Substitutions in an antibody Fv against an addiction module component from Prolixibacter denitrificans

Target sequence: MNISLMKKIVREVDKNQIPESFLKGRTIESEADLSAVVESYRETVGTVKSVKSDEDLNKDIQEWAAKGSDK

Starting Fv, heavy and light variable domains: VH: QVQLPESGPRLVKPSETLSLTCSVSGEPITYFNVQWTWIRQHPGKGLEWIGNIDRDGDTNYSPSLKTRLTISIDTSKNQFYLRLNSATAADTAVYYCARALDVYSDDEYYPGDMLVWGQGTTVTVSS VL: DIVMTQSPLSLPVTPGEPASISCRSSQSLQDSDGDSLLDWYLQKPGQSPQLLIYLASTRESGVPDRFSGSGSGTYFTLKISRVEAEDVGVYYCMQALQYPLTFGQGTKVEIK

The site lay near the target's N terminus. It ran from M1 and N2 along a helix bearing hydrophobic I3, M6, V10 and V13 and charged K7, R11 and D14, then through a loop at Q17, I18 and P19 to helical E20 and L23. Numbering is sequential along each chain rather than by an antibody scheme. Binder residues are marked heavy or light, and unmarked residues belong to the target.

In the starting design, heavy CDR3 lay along the first helix and heavy F32 covered the patch around V13 and L23. The light chain met N2, I3, S4, K7 and R11. Salt bridges joined heavy R55 to E20, heavy R99 to D14, heavy D113 to K7 and light E60 to R11.

All complexes described here were modeled, so the structures and binding outcomes are predictions, not measurements. Each variant was made from the baseline, the best design up to that point, and compared with it.

1. Heavy F32Y and L115D, with light Y54R and L55I, reduced predicted binding sharply. The variant could not be placed reliably on the target, so only the old contacts offer clues. Heavy F32 had covered V13, P19, E20 and L23, heavy L115 and light Y54 had rested against R11, and light L55 against S4 and K7. An arginine at light 54 may have been repelled by R11, though any of the four changes could have contributed. The starting design remained the baseline.

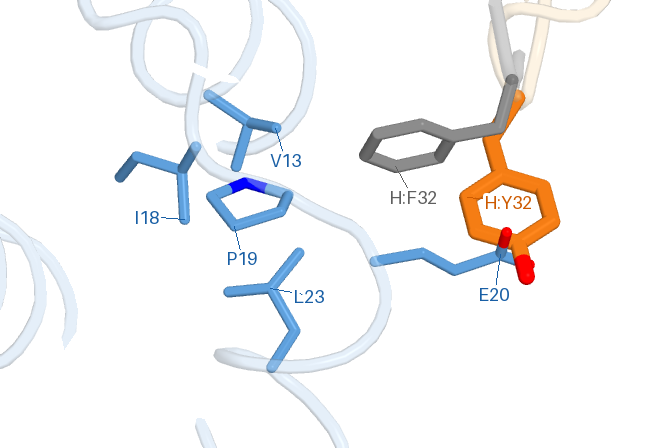
Heavy F32Y overlaid on the earlier pose, with the old side chain in gray, the new one in orange and target V13, I18, P19, E20 and L23 in blue. In every panel, a dashed line is a polar contact in that particular model; the text follows the consensus of the predictions, so the two can differ.

2. Predicted affinity fell with heavy L101H, S105L and P111Q, all in CDR3. Heavy L101 had packed against V10, R11 and D14, heavy S105 had touched M1, and heavy P111 had only grazed K7. No dependable pose emerged. A polar histidine may suit V10 less well than leucine, and removing a proline can loosen a loop, but neither effect was isolated. The variant was dropped.

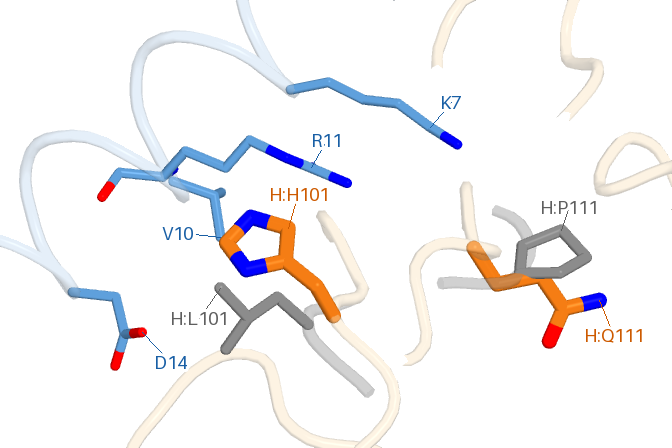
Heavy L101H and P111Q overlaid on the earlier pose, near target K7, V10, R11 and D14.

3. Heavy L101F with light Y54P, E60Q and S61R had a strongly negative predicted effect, and the pose was again uncertain. Glutamine at light 60 could not keep the salt bridge to R11, and proline removed the light Y54 ring from beside that same arginine. Light S61 had made no lasting contact. Lost support for R11 plausibly mattered, as might the bulkier heavy F101 beside V10. The baseline stood.

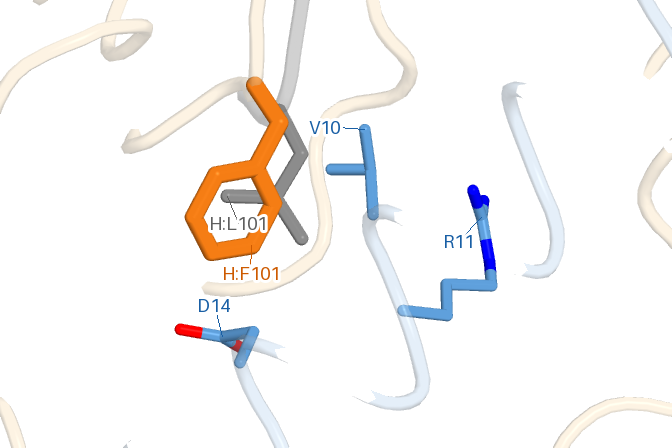
Heavy L101F overlaid on the earlier pose, near target V10, R11 and D14.

4. Heavy V103G, made alone, improved predicted binding. The valine in CDR3 had packed against M6 and K7, whereas glycine only brushed M6 and V10. Heavy Y110 gained packing on M6, while light D31 lost its contact with I3. Removing a side chain can help when it frees a loop, and glycine may have let CDR3 settle more comfortably against the helix. This variant became the baseline.

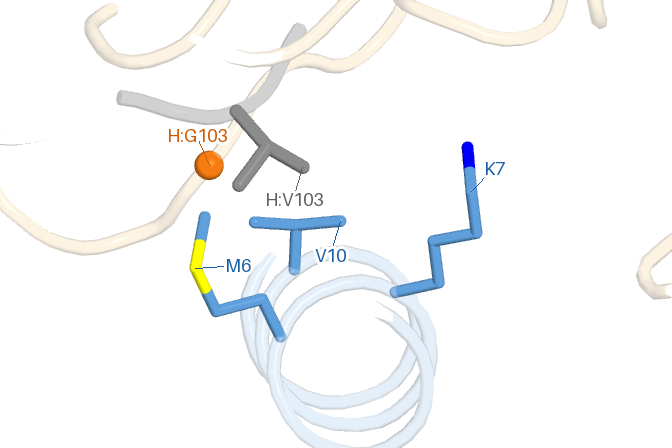
Heavy V103G beside target M6, K7 and V10.

5. With heavy E108I, predicted binding was essentially unchanged. Neither glutamate nor isoleucine made lasting contact with the target from this CDR3 position, which probably explains why trading a charge for a hydrophobic group mattered so little. The substitution was not kept.

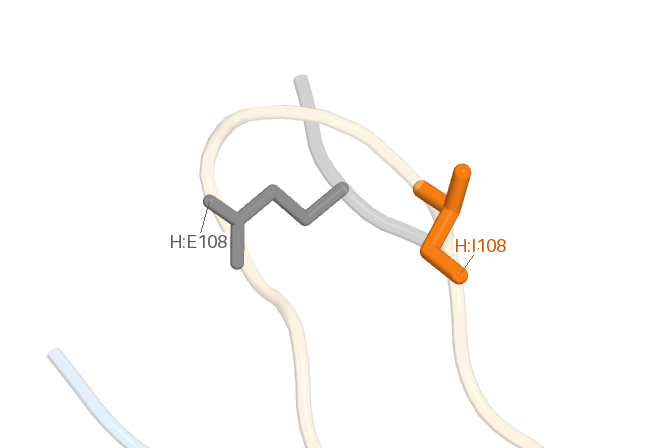
Heavy E108I, with the old binder overlaid on the new pose and no target residue near enough to draw.

6. Heavy Y31K together with light D33S, L37I and Y54R was predicted to weaken binding greatly. In the baseline, heavy Y31 had lightly touched V13, D14, Q17 and I18. Light D33 had hydrogen-bonded to N2, light L37 had packed on I3, and light Y54 on K7 and R11. The variant gave no trustworthy pose and was set aside. As in variant 1, arginine at light 54 would have faced positive target residues, a likely but unproven liability.

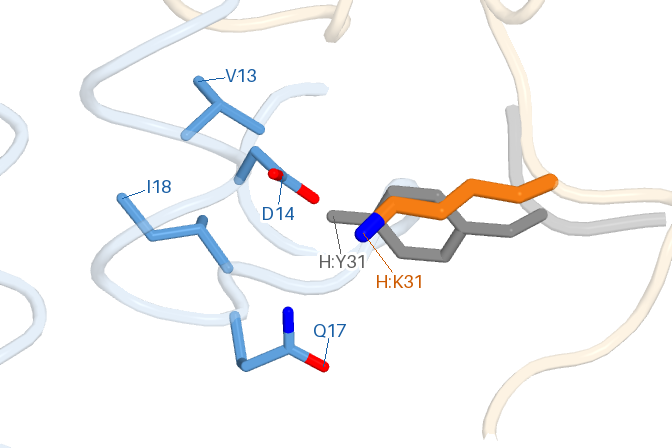
Heavy Y31K overlaid on the earlier pose, near target V13, D14, Q17 and I18.

7. Predicted affinity rose with heavy D54N, D56S and S105V. Heavy S105 had no steady contact in the baseline, but valine packed against N2, I3 and M6, a largely hydrophobic corner suited to its methyl groups. The two CDR2 substitutions removed negative charges without touching the target. Elsewhere, heavy E27 gained a hydrogen bond to Q17, and heavy Y31 packed on Q17 and bonded to the V13 backbone. Packing of heavy L101 on R11 and light D33 on N2 was lost. The valine offers the most direct explanation, although it was not tested alone. All three substitutions entered the baseline.

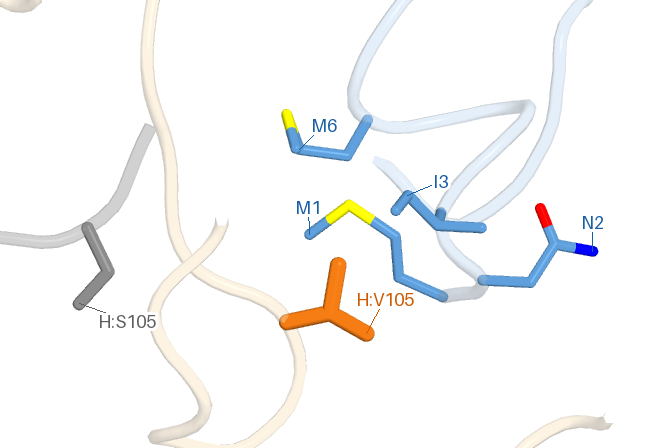
Heavy S105V near target M1, N2, I3 and M6, with the old binder overlaid on the new pose.

8. For heavy Y31L, L101I and G103L with light Y54L, the predicted effect was strongly negative. No reliable pose was found. Leucine at heavy 31 lacked the hydroxyl with which tyrosine could bond to the backbone of V13 and I18. The other changes altered the side chains lying on V10 and D14 and on K7 and R11, and put bulk back at heavy 103. The causes could not be separated, and none of the changes was retained.

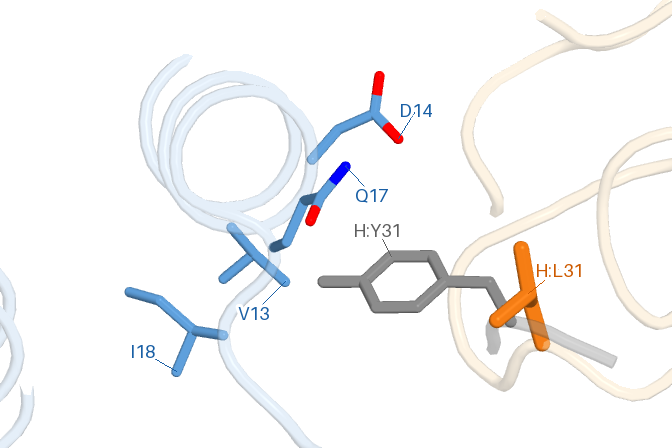
Heavy Y31L beside target V13, D14, Q17 and I18.

9. Heavy F32Y and G103L plus light L55T lowered predicted affinity by a large margin. The pose shifted. Heavy Y32 hydrogen-bonded to the I18 backbone and touched P19 but left L23, while heavy L103 packed on I3, M6, K7 and V10. Light T55 barely reached S4, where leucine had covered I3, S4 and K7. Light D33 and D35 gained packing, but the hydrogen bonds from heavy E27 and Y31 disappeared. The added contacts may have come at the price of displacing the Fv, and the baseline was kept.

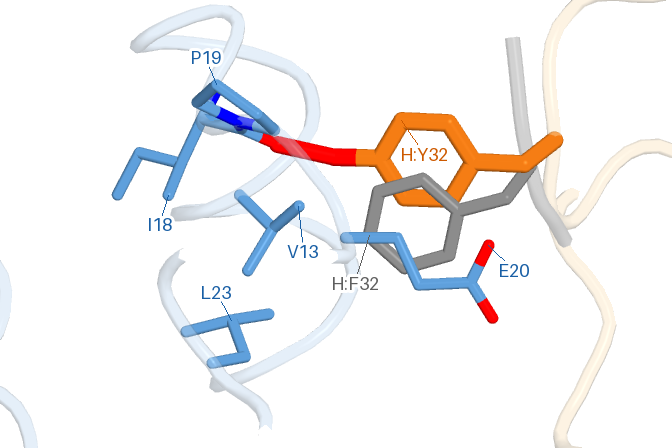
Heavy F32Y beside target V13, I18, P19, E20 and L23.

10. Predicted binding was greatly reduced by heavy E27D and F32Y with light E60D, although each is chemically conservative. In a shifted pose, heavy Y32 left V13, E20 and L23 for Q62 and A65, and the shorter heavy D27 only skimmed Q17. Light D60 kept the bridge to R11. New contacts formed with K7 and K15, but the heavy R55 bridge to E20 and the heavy Y31 bond to V13 were lost. Each variant carrying heavy F32Y had fared much worse, suggesting that the extra hydroxyl fits poorly here, though other changes always accompanied it. This variant was also discarded.

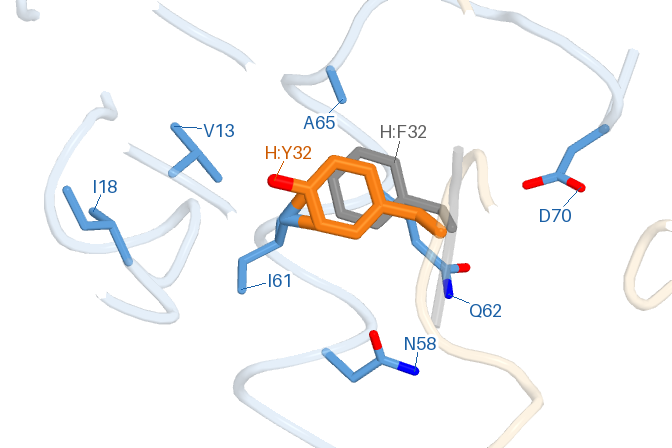
Heavy F32Y with target V13, I18, N58, I61, Q62, A65 and D70, the old binder overlaid on the new pose.

11. Heavy E27Q and Y31Q with light D35F and L55F were predicted to weaken binding. Neither glutamine held steady contact, so the CDR1 hydrogen bonds to V13, Q17 and I18 were gone. Both phenylalanines packed on S4 and K8, with light F55 also on K7, and neither kept its predecessor's contact with I3. The pose moved, adding contacts at K7, V10 and R11 but taking heavy V105 off N2 and I3 and heavy Y110 off M6. Losses at both ends of the site seem to have outweighed the gains. The baseline did not change.

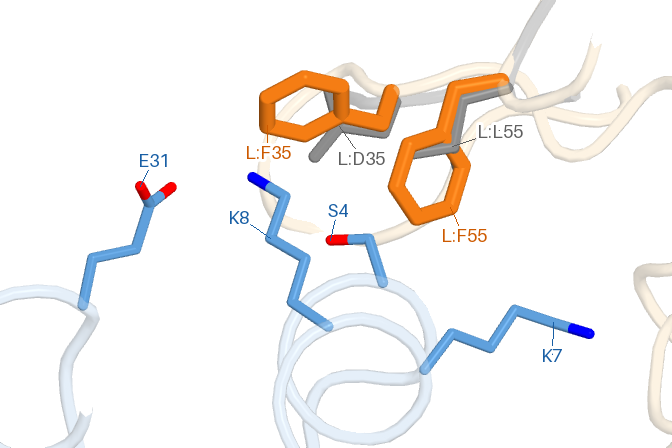
Light L55F and D35F near target S4, K7, K8 and E31, with the old binder overlaid on the new pose.

12. The predicted effect of heavy R99S and D106G with light L55P was negative. Serine gave up the heavy R99 salt bridge to D14, and light P55 only grazed K7 where leucine had packed on I3, S4 and K7. Heavy G106 lost a faint contact with M1, and heavy L101 replaced heavy L115 against R11. The missing charge pair and thinner packing are both reasonable explanations. The variant was not carried forward.

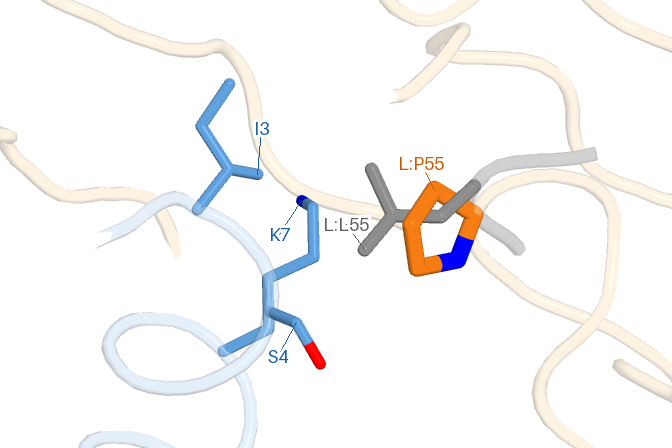
Light L55P beside target I3, S4 and K7.

13. Heavy Y109I on its own reduced predicted binding and was not adopted. Neither residue touched the target consistently, so direct contacts do not explain the result. Farther away, heavy E27 and Y31 lost their hydrogen bonds to Q17 and the V13 backbone, and heavy Y31 its packing on Q17, while light D33 regained N2. The tyrosine may have supported the shape of CDR3 and, through it, the seating of the Fv.

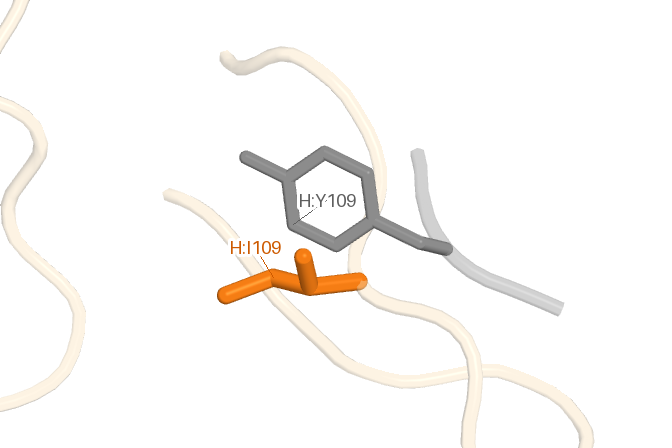
Heavy Y109I, with the old binder overlaid on the new pose and no target residue within drawing range.

14. Heavy F32H with light D35F and Y54S left predicted binding about the same. Histidine gave up V13 and L23 but stayed on E20 and hydrogen-bonded to the I18 backbone. Light F35 spread over N2, I3 and S4, whereas light S54 kept only a trace of the tyrosine's contact with R11. Heavy V105 gained M1, while heavy Y110 lost M6 and light L37 lost I3. Gains and losses may have canceled, and evidently neither original aromatic residue was indispensable in this combination. The baseline stayed in place.

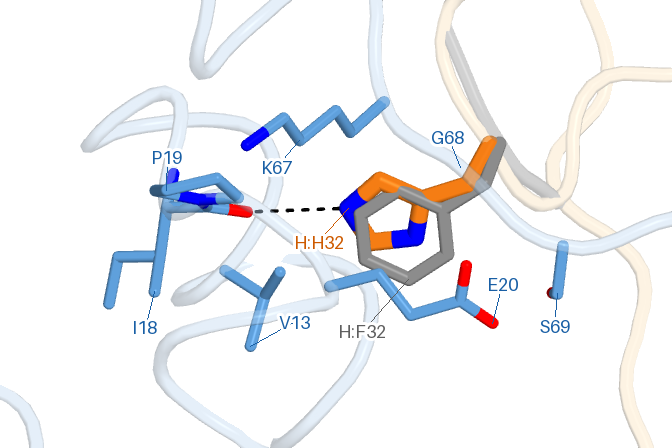
Heavy F32H with target V13, I18, P19, E20, K67, G68 and S69, the old binder overlaid on the new pose.

15. Predicted affinity fell steeply with heavy L101I, G103V and V105D. The pose was too uncertain to read new contacts. Aspartate would have put a charge where valine packed on N2, I3 and M6, and valine at heavy 103 reversed the favorable change of variant 4. Isoleucine also moved the branch point of the side chain lying on V10 and D14. All three are plausible costs, and none was kept.

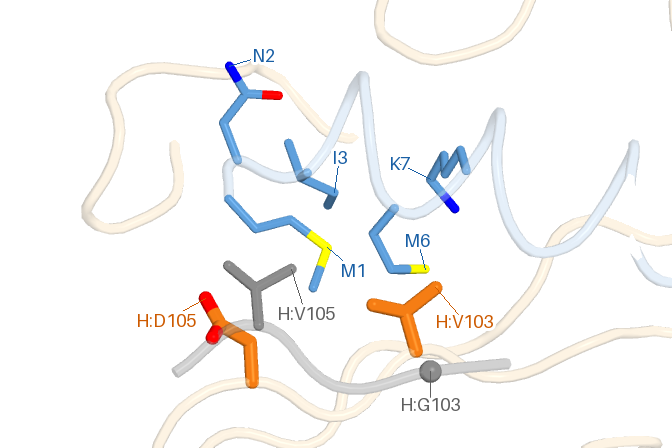
Heavy V105D and G103V overlaid on the earlier pose, near target M1, N2, I3, M6 and K7.

16. Heavy Y31R and D102S with light D35N and T58N were predicted to strengthen binding. Heavy R31 kept a hydrogen bond to the I18 backbone but not the tyrosine's other contacts. The remaining new residues made only glancing contact: heavy S102 with M6 and V10, light N35 with S4 in place of I3, and light N58 with K8. Heavy N33 gained packing on V10, while heavy E27 lost its bond to Q17, heavy Y110 left M6 and light L55 left I3. These contacts do not readily explain the gain. A positive charge in the neighborhood of D14 and the removal of an acid beside V10 may have helped. The four substitutions were carried forward together.

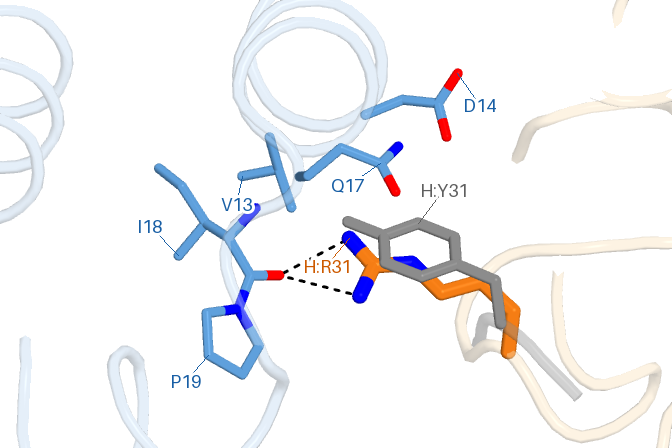
Heavy Y31R beside target V13, D14, Q17, I18 and P19.

17. Heavy S102T had a roughly neutral predicted effect. Like serine, threonine only brushed M6 and V10, so its extra methyl group apparently found little to pack against. Serine was retained.

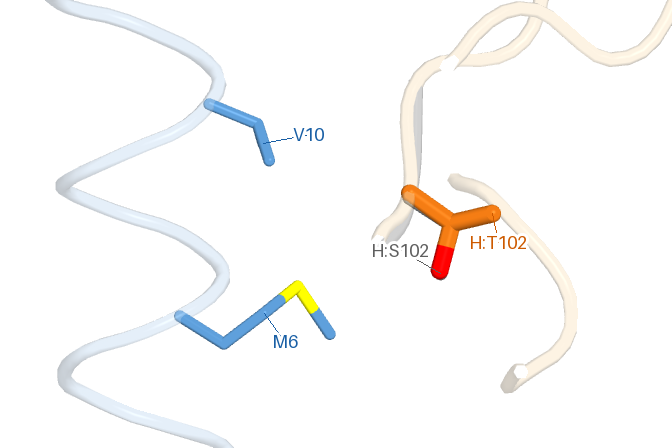
Heavy S102T beside target M6 and V10.

The best design overall was variant 16, carrying heavy Y31R, D54N, D56S, D102S, V103G and S105V with light D35N and T58N. Its predicted binding was much improved over the start, and its modeled interface was of moderate confidence.

Final Fv: VH: QVQLPESGPRLVKPSETLSLTCSVSGEPITRFNVQWTWIRQHPGKGLEWIGNINRSGDTNYSPSLKTRLTISIDTSKNQFYLRLNSATAADTAVYYCARALSGYVDDEYYPGDMLVWGQGTTVTVSS VL: DIVMTQSPLSLPVTPGEPASISCRSSQSLQDSDGNSLLDWYLQKPGQSPQLLIYLASNRESGVPDRFSGSGSGTYFTLKISRVEAEDVGVYYCMQALQYPLTFGQGTKVEIK

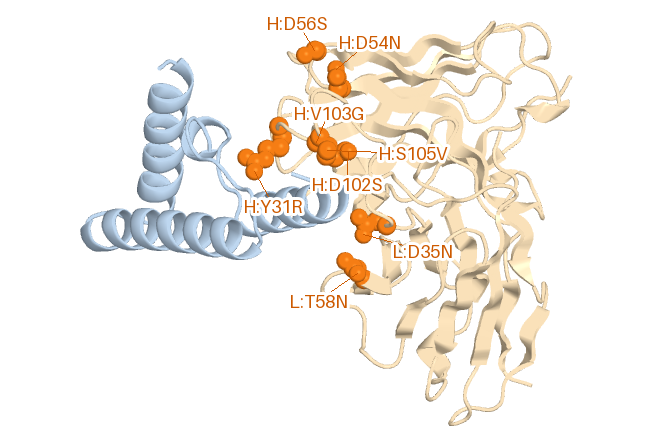
The final complex, with the target in pale blue, the binder in pale orange and side chains that differ from the start as orange spheres.

Against this target, the predictions favored hydrophobic cover for the first helix, flanked by complementary charges. Heavy V105 covered N2, I3 and M6, with heavy Y110 and light D31 and L37 also on I3. Heavy L101 lay on V10 and D14, and light L55 on S4 and K7. Every variant replacing either leucine fared worse, though always with other changes present. The clearest single preference was for glycine over valine at heavy 103, and a small polar residue suited heavy 102.

The favored design met the target's basic residues with acids, heavy D113 at K7 and R11 and light E60 at R11, backed by packing from light Y54 and heavy L115. It met D14 and E20 with arginines at heavy 99 and 55. Toward the far end, heavy R31 donated a hydrogen bond to the I18 backbone and heavy F32 covered V13, P19, E20 and L23.

The predictions argued against replacing heavy Y109 with isoleucine, even though it lay off the interface. On weaker evidence from combined substitutions, they also disfavored tyrosine at heavy 32, bulk at heavy 103, an acid at heavy 105, arginine at light 54, and giving up the salt bridges to R11 and D14.